# Side-chain changes in a minibinder against a WYL domain-containing protein

The target was a WYL domain-containing protein from Bacillota.

Target sequence: MLLSDQQKYIISVLKQVKYIRLRQLYSLTVQHYRKERFEISQHRMDVMLRQLRTGTNFVYFQEDVVCYGKRTVDERYLEAVDVMLELTYCEPEFFSCERLEPPRLLRFTGQTRKLSFLHTVAWMDTPYRIMAIQRMKGERLIWISDRSNGYGIELPHHHILAVRQEDGTHRFFGSQEPEKI

Starting binder: MKYGEFSLEDIYEALELTKEADELLIKNEDKELADKIIEEVFEAYDIFSSNMPKFIEVLEKAIKILE

Predicted structure:
Amino acid sequence: MLLSDQQKYIISVLKQVKYIRLRQLYSLTVQHYRKERFEISQHRMDVMLRQLRTGTNFVYFQEDVVCYGKRTVDERYLEAVDVMLELTYCEPEFFSCERLEPPRLLRFTGQTRKLSFLHTVAWMDTPYRIMAIQRMKGERLIWISDRSNGYGIELPHHHILAVRQEDGTHRFFGSQEPEKI
Amino acid sequence: MKYGEFSLEDIYEALELTKEADELLIKNEDKELADKIIEEVFEAYDIFSSNMPKFIEVLEKAIKILE
């Protein structure tokens, strides 16, 4: 099929994330084109996505999730995408779920060149796995948690907690007493 | 371990300052100055989880110097 520039952008996002909720993809696309002074309606987005689904052999829908190729959906990863979008005002530069050692879910940077910071969203589910993580140089760990106290676990590096709220958004907490060797 | 909440408003302020400082660093012809400022911003970034006001301060100083 012949792809519009906006459909090429959508595919580039899908290649990076592998799968994403429709509302998350819309937020990324709207914000991306608003910088170029284009407003993309929900209706236009729906039309473009329907055309991609029917006109390609690699865009799939699983309920409210758009996939690049058929795959199993991990809800924890989709929450990590929400965290990324909240922290970047829907303007991440690079993001990837590939080759991440658990409990890591998603890695991203902002839209800067000289001051580019690496962020990794991870799932806070077991003390052993959490305490065993080795932070890469320059990596900022963002832990998705259901509690603002980090379960009382003492982590060896500066980090952020992203604490789930009932409305599906997150509150953000910064560690105050960093790493002891 | 203790945690302090920070708001999205503070995060977005820091994002905007980072973008502004980044743009000025790209334009800057004094490479030694730019490298020094980049190092200082990265050091402040590493601890911003415990001191967002300091990170914002470092970014504001960087912008002032680079203007």
């Amino acid at each position: 099929m012949l792809l519009s520039d906006q459909q090429k952008y959508i595919i580039s996002v899908l290649k990076q994330v592998k799968y994403i909720r429709l509302r998350q993809l819309y937020s990324l696309t709207v914000q991306h084109y608003r910088k170029e002074r284009f407003e993309i309606s929900q209706h236009r987005m729906d039309v473009m996505l329907r055309q991609l689904r029917t006109g390609t052999n690699f865009v799939y829908f699983q309920e409210d999730v758009v996939c690049y190729g058929k795959r199993t959906v991990d809800e924890r990863y989709l929450e990590a995408v929400d965290v990324m979008l909240e922290l970047t005002y829907c303007e991440p530069e690079f993001f990837s779920c590939e080759r991440l050692e658990p409990p890591r879910l998603l890695r991203f940077t902002g839209q800067t060149r000289k001051l580019s910071f690496l962020h990794t969203v991870a799932w806070m589910d077991t003390p052993y796995r959490i305490m065993a993580i080795q932070r890469m140089k320059g990596e900022r760990l963002i832990w998705i948690s259901d509690r603002s106290n980090g379960y009382g676990i003492e982590l060896p590096h500066h980090h952020i907690l992203a604490v789930r709220q009932e409305d599906g958004t997150h509150r953000f907490f910064g560690s105050q007493e960093p790493e002891k060797i | 371990m203790k945690y302090g909440e920070f708001s999205l408003e503070d995060i977005y302020e820091a994002l905007e300052l980072t973008k502004e400082a980044d743009e000025l660093l790209i334009k800057n012809e004094d490479k030694e100055l730019a490298d020094k400022i980049i190092e200082e911003v990265f050091e402040a970034y590493d601890i911003f989880s415990s001191n967002m006001p300091k990170f914002i301060e470092v970014l504001e100083k960087a912008i002032k110097i680079l203007e």

Every structure and outcome here comes from computed predictions, not from measurement.

## The two helices

With I11Y and I47K, the binder ranked above the starting design in predicted binding. Y11 rested against target L87, as the isoleucine had. In the second helix, I47 had leaned on target H158, whereas K47 only grazed H158 and E177, and neighbouring binder F48 lost its contacts with target R140 and I160. These contacts did not explain the gain, and neither change could be credited alone. Both were carried forward as the baseline.

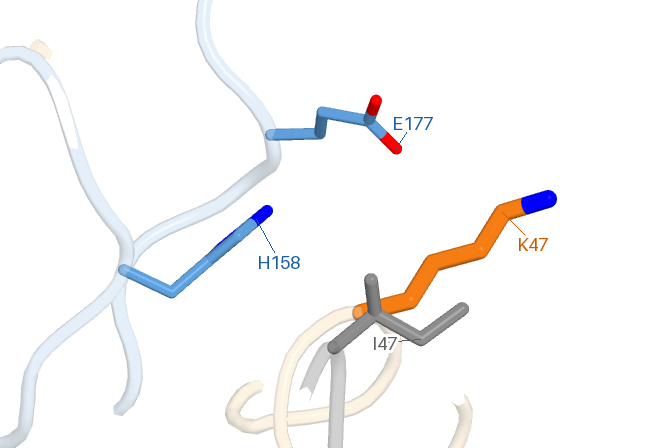
I47K near target H158 and E177, with the old side chain in gray, the new one in orange and target residues in blue. Here and below, any dashes link polar atoms that lie close in one sampled model; the text goes by what most predictions agree on, which may be fewer bonds.

Predicted binding after I38W and F42L was far weaker, so the baseline stayed. These second-helix residues had covered a target loop, I38 touching its K114 and L115, and F42 its L115 and F117. W38 kept only L115, and L42 only F117. Enlarging one side chain while shrinking the other may have spoiled the fit around that loop.

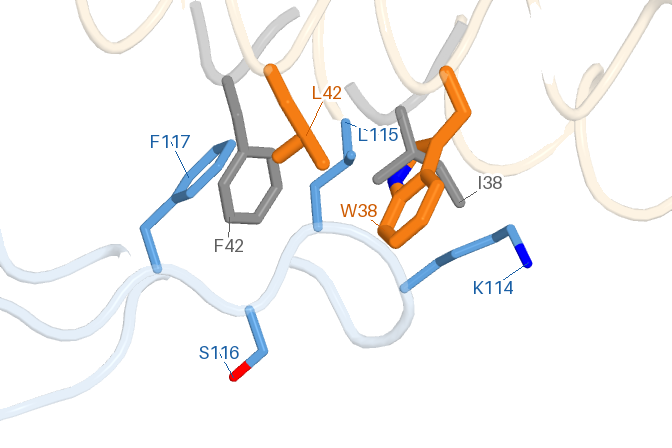
F42L and I38W beside target K114, L115, S116 and F117.

## The N-terminal strand and its surroundings

Given Y3N, the binder was expected to bind about as well as the baseline, and the change was not kept. On the binder's strand, Y3 had hydrogen-bonded to target H159 and lain across a patch including N149, L161 and F173. N3 only skimmed that surface. The tyrosine apparently mattered less than its broad contacts suggested.

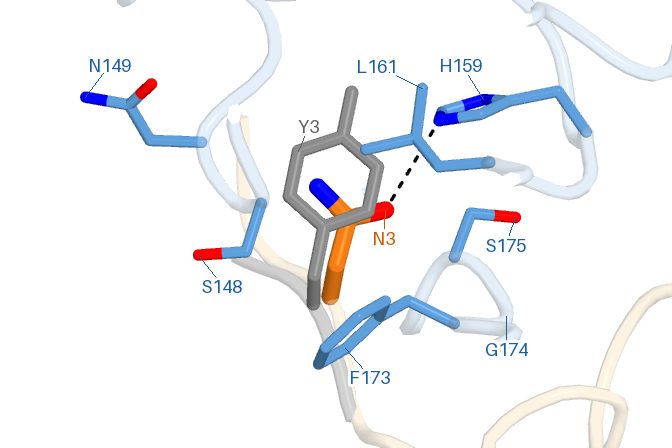
Y3N among target N149, H159, L161 and F173.

For F6Y, the prediction was a large loss of binding, and the phenylalanine stayed. Just past the strand, both rings touched target I160, F172, F173 and G174, and both residues made a backbone hydrogen bond with F172. Tyrosine adds only a hydroxyl, which may have been costly to bury in this mostly nonpolar site. Binder Y3 also traded its hydrogen bond to target H159 for one to the I153 backbone.

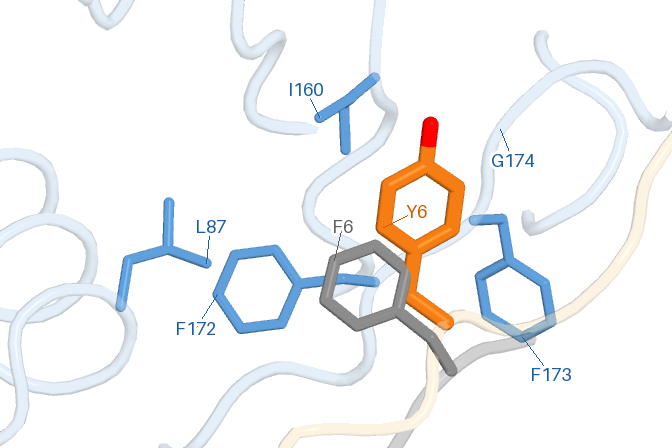
F6Y against target L87, I160, F172, F173 and G174.

With E5L and D46W, the binder ranked far below the baseline in predicted binding, and both were dropped. On the strand, E5 had formed a salt bridge with target R171, while D46 in the second helix had paired with target R135 and R140. The variant could not be placed reliably on the target, so its contacts were unknown. Removing both acids from an arginine-rich surface was a plausible cause, as was the bulk of tryptophan.

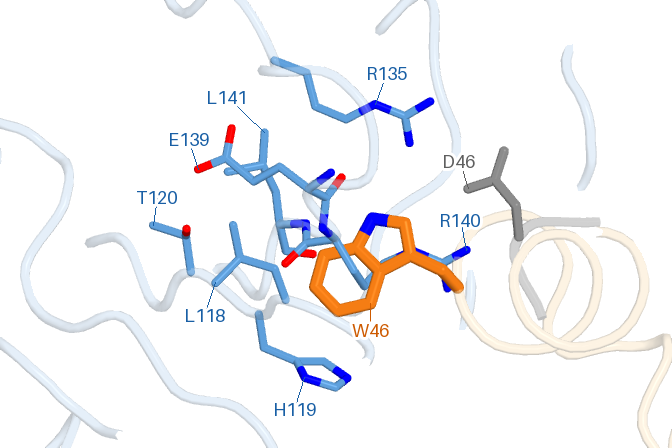
D46W, overlaid on the earlier design's pose, near target H119, R135 and R140.

## Helix contacts with the target's loops

Modelled binding after D22L and F42K was much weaker, and neither was retained. From the first helix, D22 had hydrogen-bonded to the backbone of target R113, K114 and L115. Leucine's side chain cannot do that, and L22 simply touched K114. K42 still reached target L115 but lost F117. The variant gave up both a polar anchor and an aromatic contact on one loop, and either could have mattered.

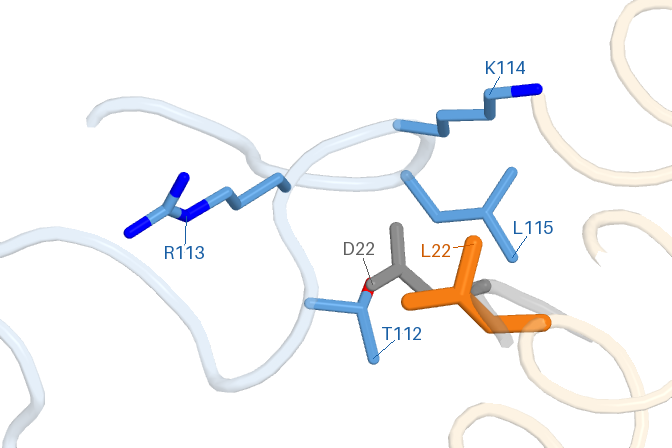
D22L beside target T112, R113, K114 and L115.

When given Y3N and F55Y, the binder was predicted to bind worse, leaving the baseline in place. This time N3 exchanged the tyrosine's contacts for hydrogen bonds to the backbone of target I153 and L155. In the third helix, F55 had sat against target F117, which Y55 hardly reached. Since Y3N alone had been neutral on the same baseline, F55Y was the likelier cause, at least in this combination.

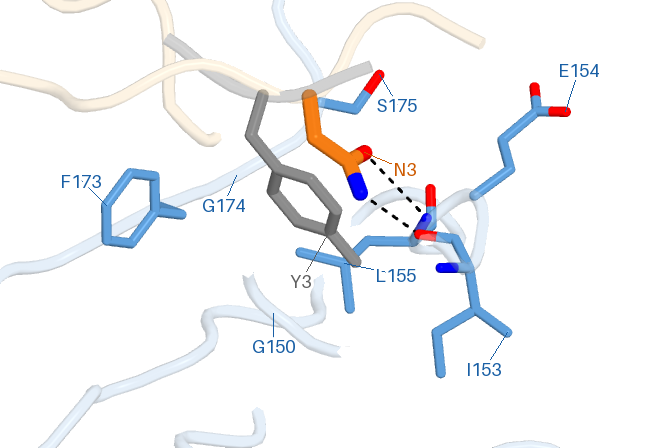
Y3N near target I153, E154, L155 and F173.

The computed consequence of Y12K was a steep drop in binding, so it was set aside. In the first helix, Y12 had hydrogen-bonded to the backbone of target E86 and nestled against Y89. No trustworthy arrangement of the complex emerged with lysine. A flexible, charged chain probably could not replace a ring that both covered its neighbour and held a hydroxyl in position.

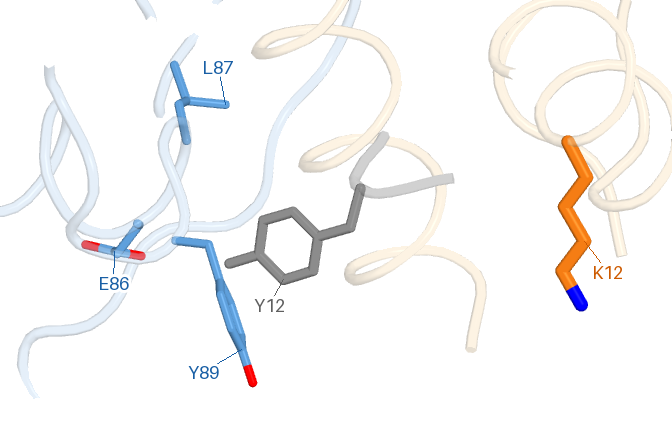
Y12K, overlaid on the earlier design's pose, beside target E86, L87 and Y89.

With F48N, the binder ranked above the baseline in predicted binding, and the change was carried forward. At the end of the second helix, neither the baseline's F48 nor the new N48 touched the target consistently. Binder T18 gained a contact with target F117, but nothing at position 48 explained the result. A polar residue may simply have suited the spot better than an unused hydrophobic ring.

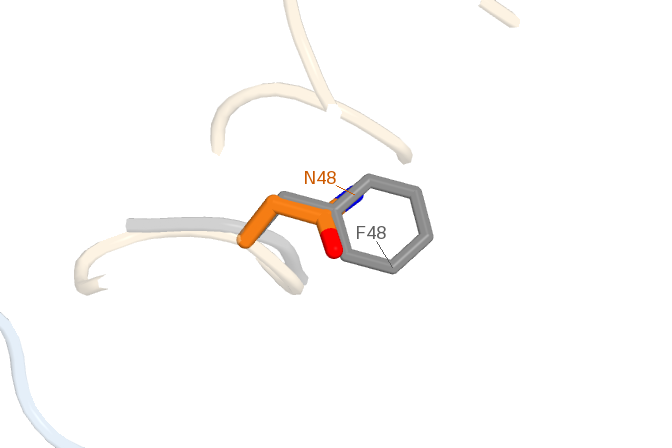
F48N, with no target residue close enough to be drawn.

## The strand pairing and neighbouring loops

Predicted binding after Y3F and Y11P was far weaker, and both were discarded. The binder shifted on the target. F3 held none of the tyrosine's contacts steadily, P11 lost target L87, and binder K2 lost its backbone hydrogen bond with target Q176. Proline lacks the amide hydrogen that a helix uses and may have distorted the first helix, although it was not tested alone.

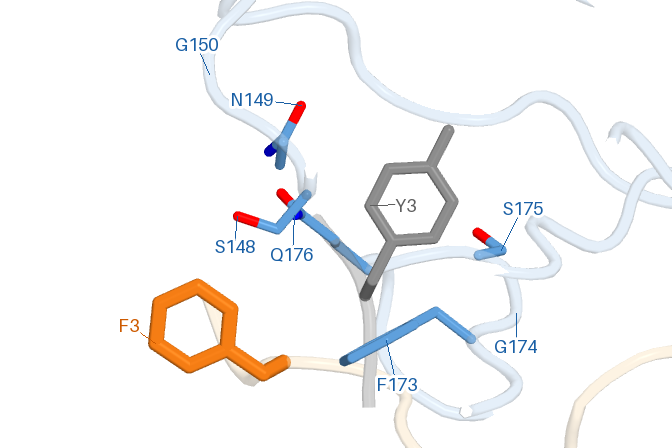
Y3F near target N149, G150, F173 and S175.

Given Y3Q and E5L, the binder was expected to bind less well, and the baseline stood. Q3 kept a hydrogen bond to target H159 and added others to the backbone of G152 and I153. L5 lost the salt bridge to target R171 and the contact with F173, merely brushing G174. Both variants containing E5L had fared worse, which suggested a role for the acid without isolating it.

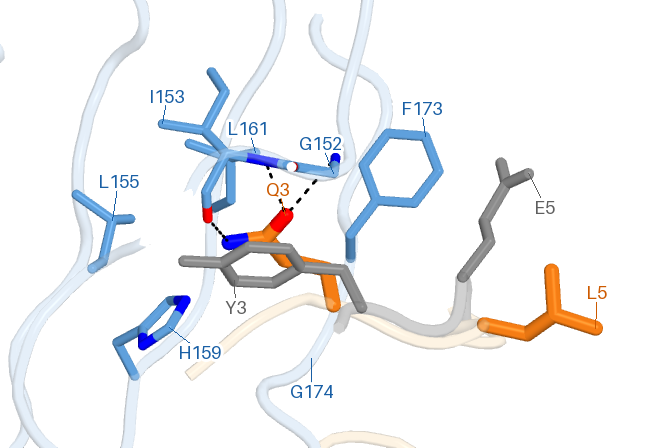
Y3Q and E5L with target G152, I153, H159, F173 and G174.

For G4M, the modelled effect was weaker binding, so glycine remained. M4 preserved the backbone hydrogen bond with target G174 and added a contact with Q176, so the contacts offered no clear explanation. Glycine may have allowed a backbone shape or a close approach between strands that methionine made less favorable.

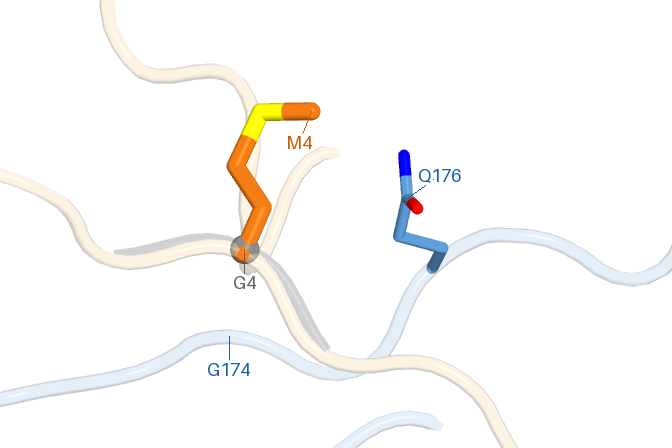
G4M beside target G174 and Q176.

With K2Q, the binder ranked alongside the baseline in predicted binding, and the change was not adopted. Just ahead of the strand, either residue made the same backbone hydrogen bond with target Q176. That bond needs no particular side chain, which probably explained the tolerance.

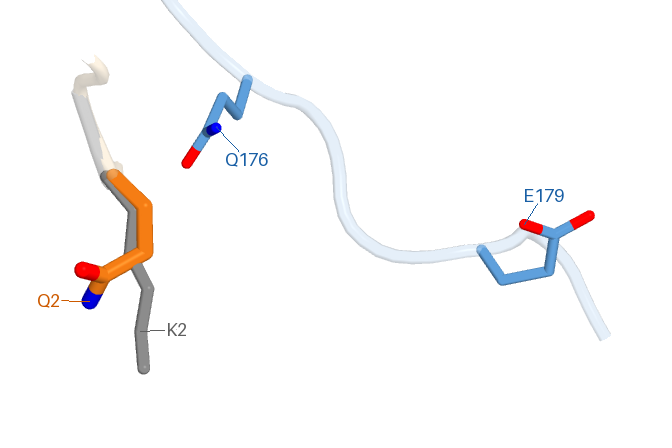
K2Q near target Q176 and E179.

Computed binding after Y3S and S50T was much weaker, and neither was kept. S3 replaced the tyrosine's broad coverage with a hydrogen bond to the backbone of target I153 and a contact with L155. In the loop after the second helix, T50 lost serine's hydrogen bond to target Q176, instead bonding to the S175 backbone and touching I160. Binder D46 also lost its salt bridges to target R135 and R140, so the cost may have extended beyond the changed positions.

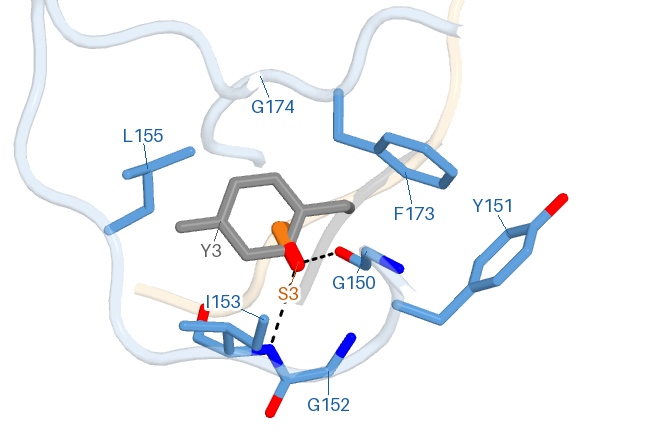
Y3S among target G152, I153, L155 and F173.

When given M1P and F6I, the binder was predicted to bind about the same, and the baseline was unchanged. At the N-terminus, P1 lay against target G152, I153 and E154, whereas M1 had touched L155 and S175 and hydrogen-bonded to E154. I6 retained the phenylalanine's contacts and its backbone bond with target F172. Taken with F6Y, this suggested that position 6 depended more on being nonpolar than on being aromatic.

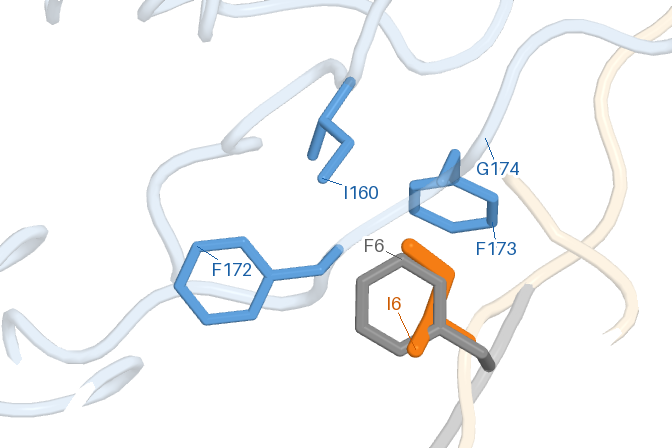
F6I against target I160, F172, F173 and G174.

The predicted result of I38T and S49L was improved binding, and both joined the baseline. T38 touched target K114 and L115, as isoleucine had. In the loop after the second helix, L49 gave up serine's hydrogen bond to target R140 but spread from G174 onto H158, H159 and I160. Burying more of that surface was a reasonable explanation, though the two changes were never separated.

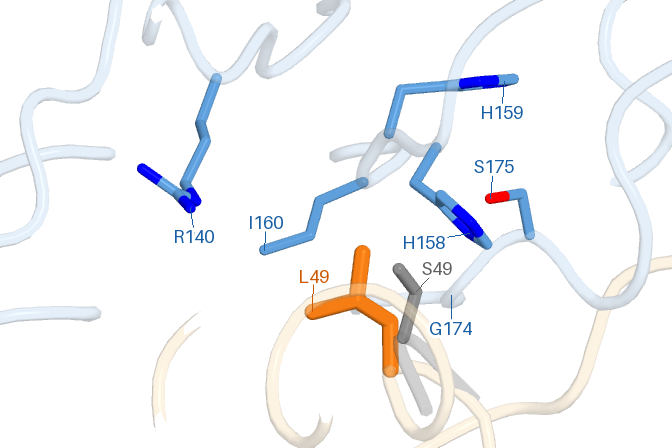
S49L beside target R140, H158, H159, I160 and G174.

## The whole interface

The best design carried I11Y, I38T, I47K, F48N and S49L. It ranked far above the start in predicted binding, and its interface was modelled with confidence.

Final binder: MKYGEFSLEDYYEALELTKEADELLIKNEDKELADKITEEVFEAYDKNLSNMPKFIEVLEKAIKILE

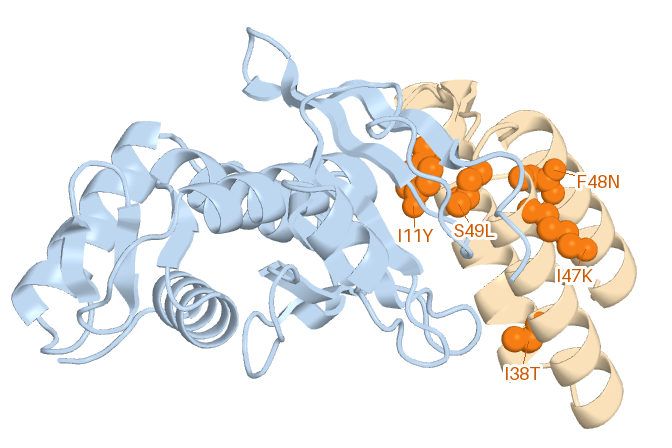
The final complex, with the target in pale blue, the binder in pale orange and side chains that differ from the start as orange spheres.

The predictions favored a binder whose backbone at positions 2, 4 and 6 paired with target Q176, G174 and F172. The clearest side-chain preferences, each from a single change, were glycine over methionine at 4, phenylalanine over tyrosine at 6, tyrosine over lysine at 12, and asparagine over phenylalanine at the noncontacting position 48. Position 2 accepted glutamine and position 3 asparagine, although every paired change involving position 3 fared worse.

Evidence from paired changes was less direct. It favored acids at binder positions 5 and 46 facing the target's arginines, aspartate at 22 holding the backbone of target R113 to L115, and phenylalanines at 42 and 55 near target F117. Leucine at 49, against target H158 to I160, did well together with a compact threonine at 38, as did tyrosine at 11 with lysine at 47.

The predictions argued against a hydroxyl on the ring at binder position 6, and against combinations that put proline in the first helix, placed tryptophan at 38 or 46, or replaced the interface acids with hydrophobic side chains.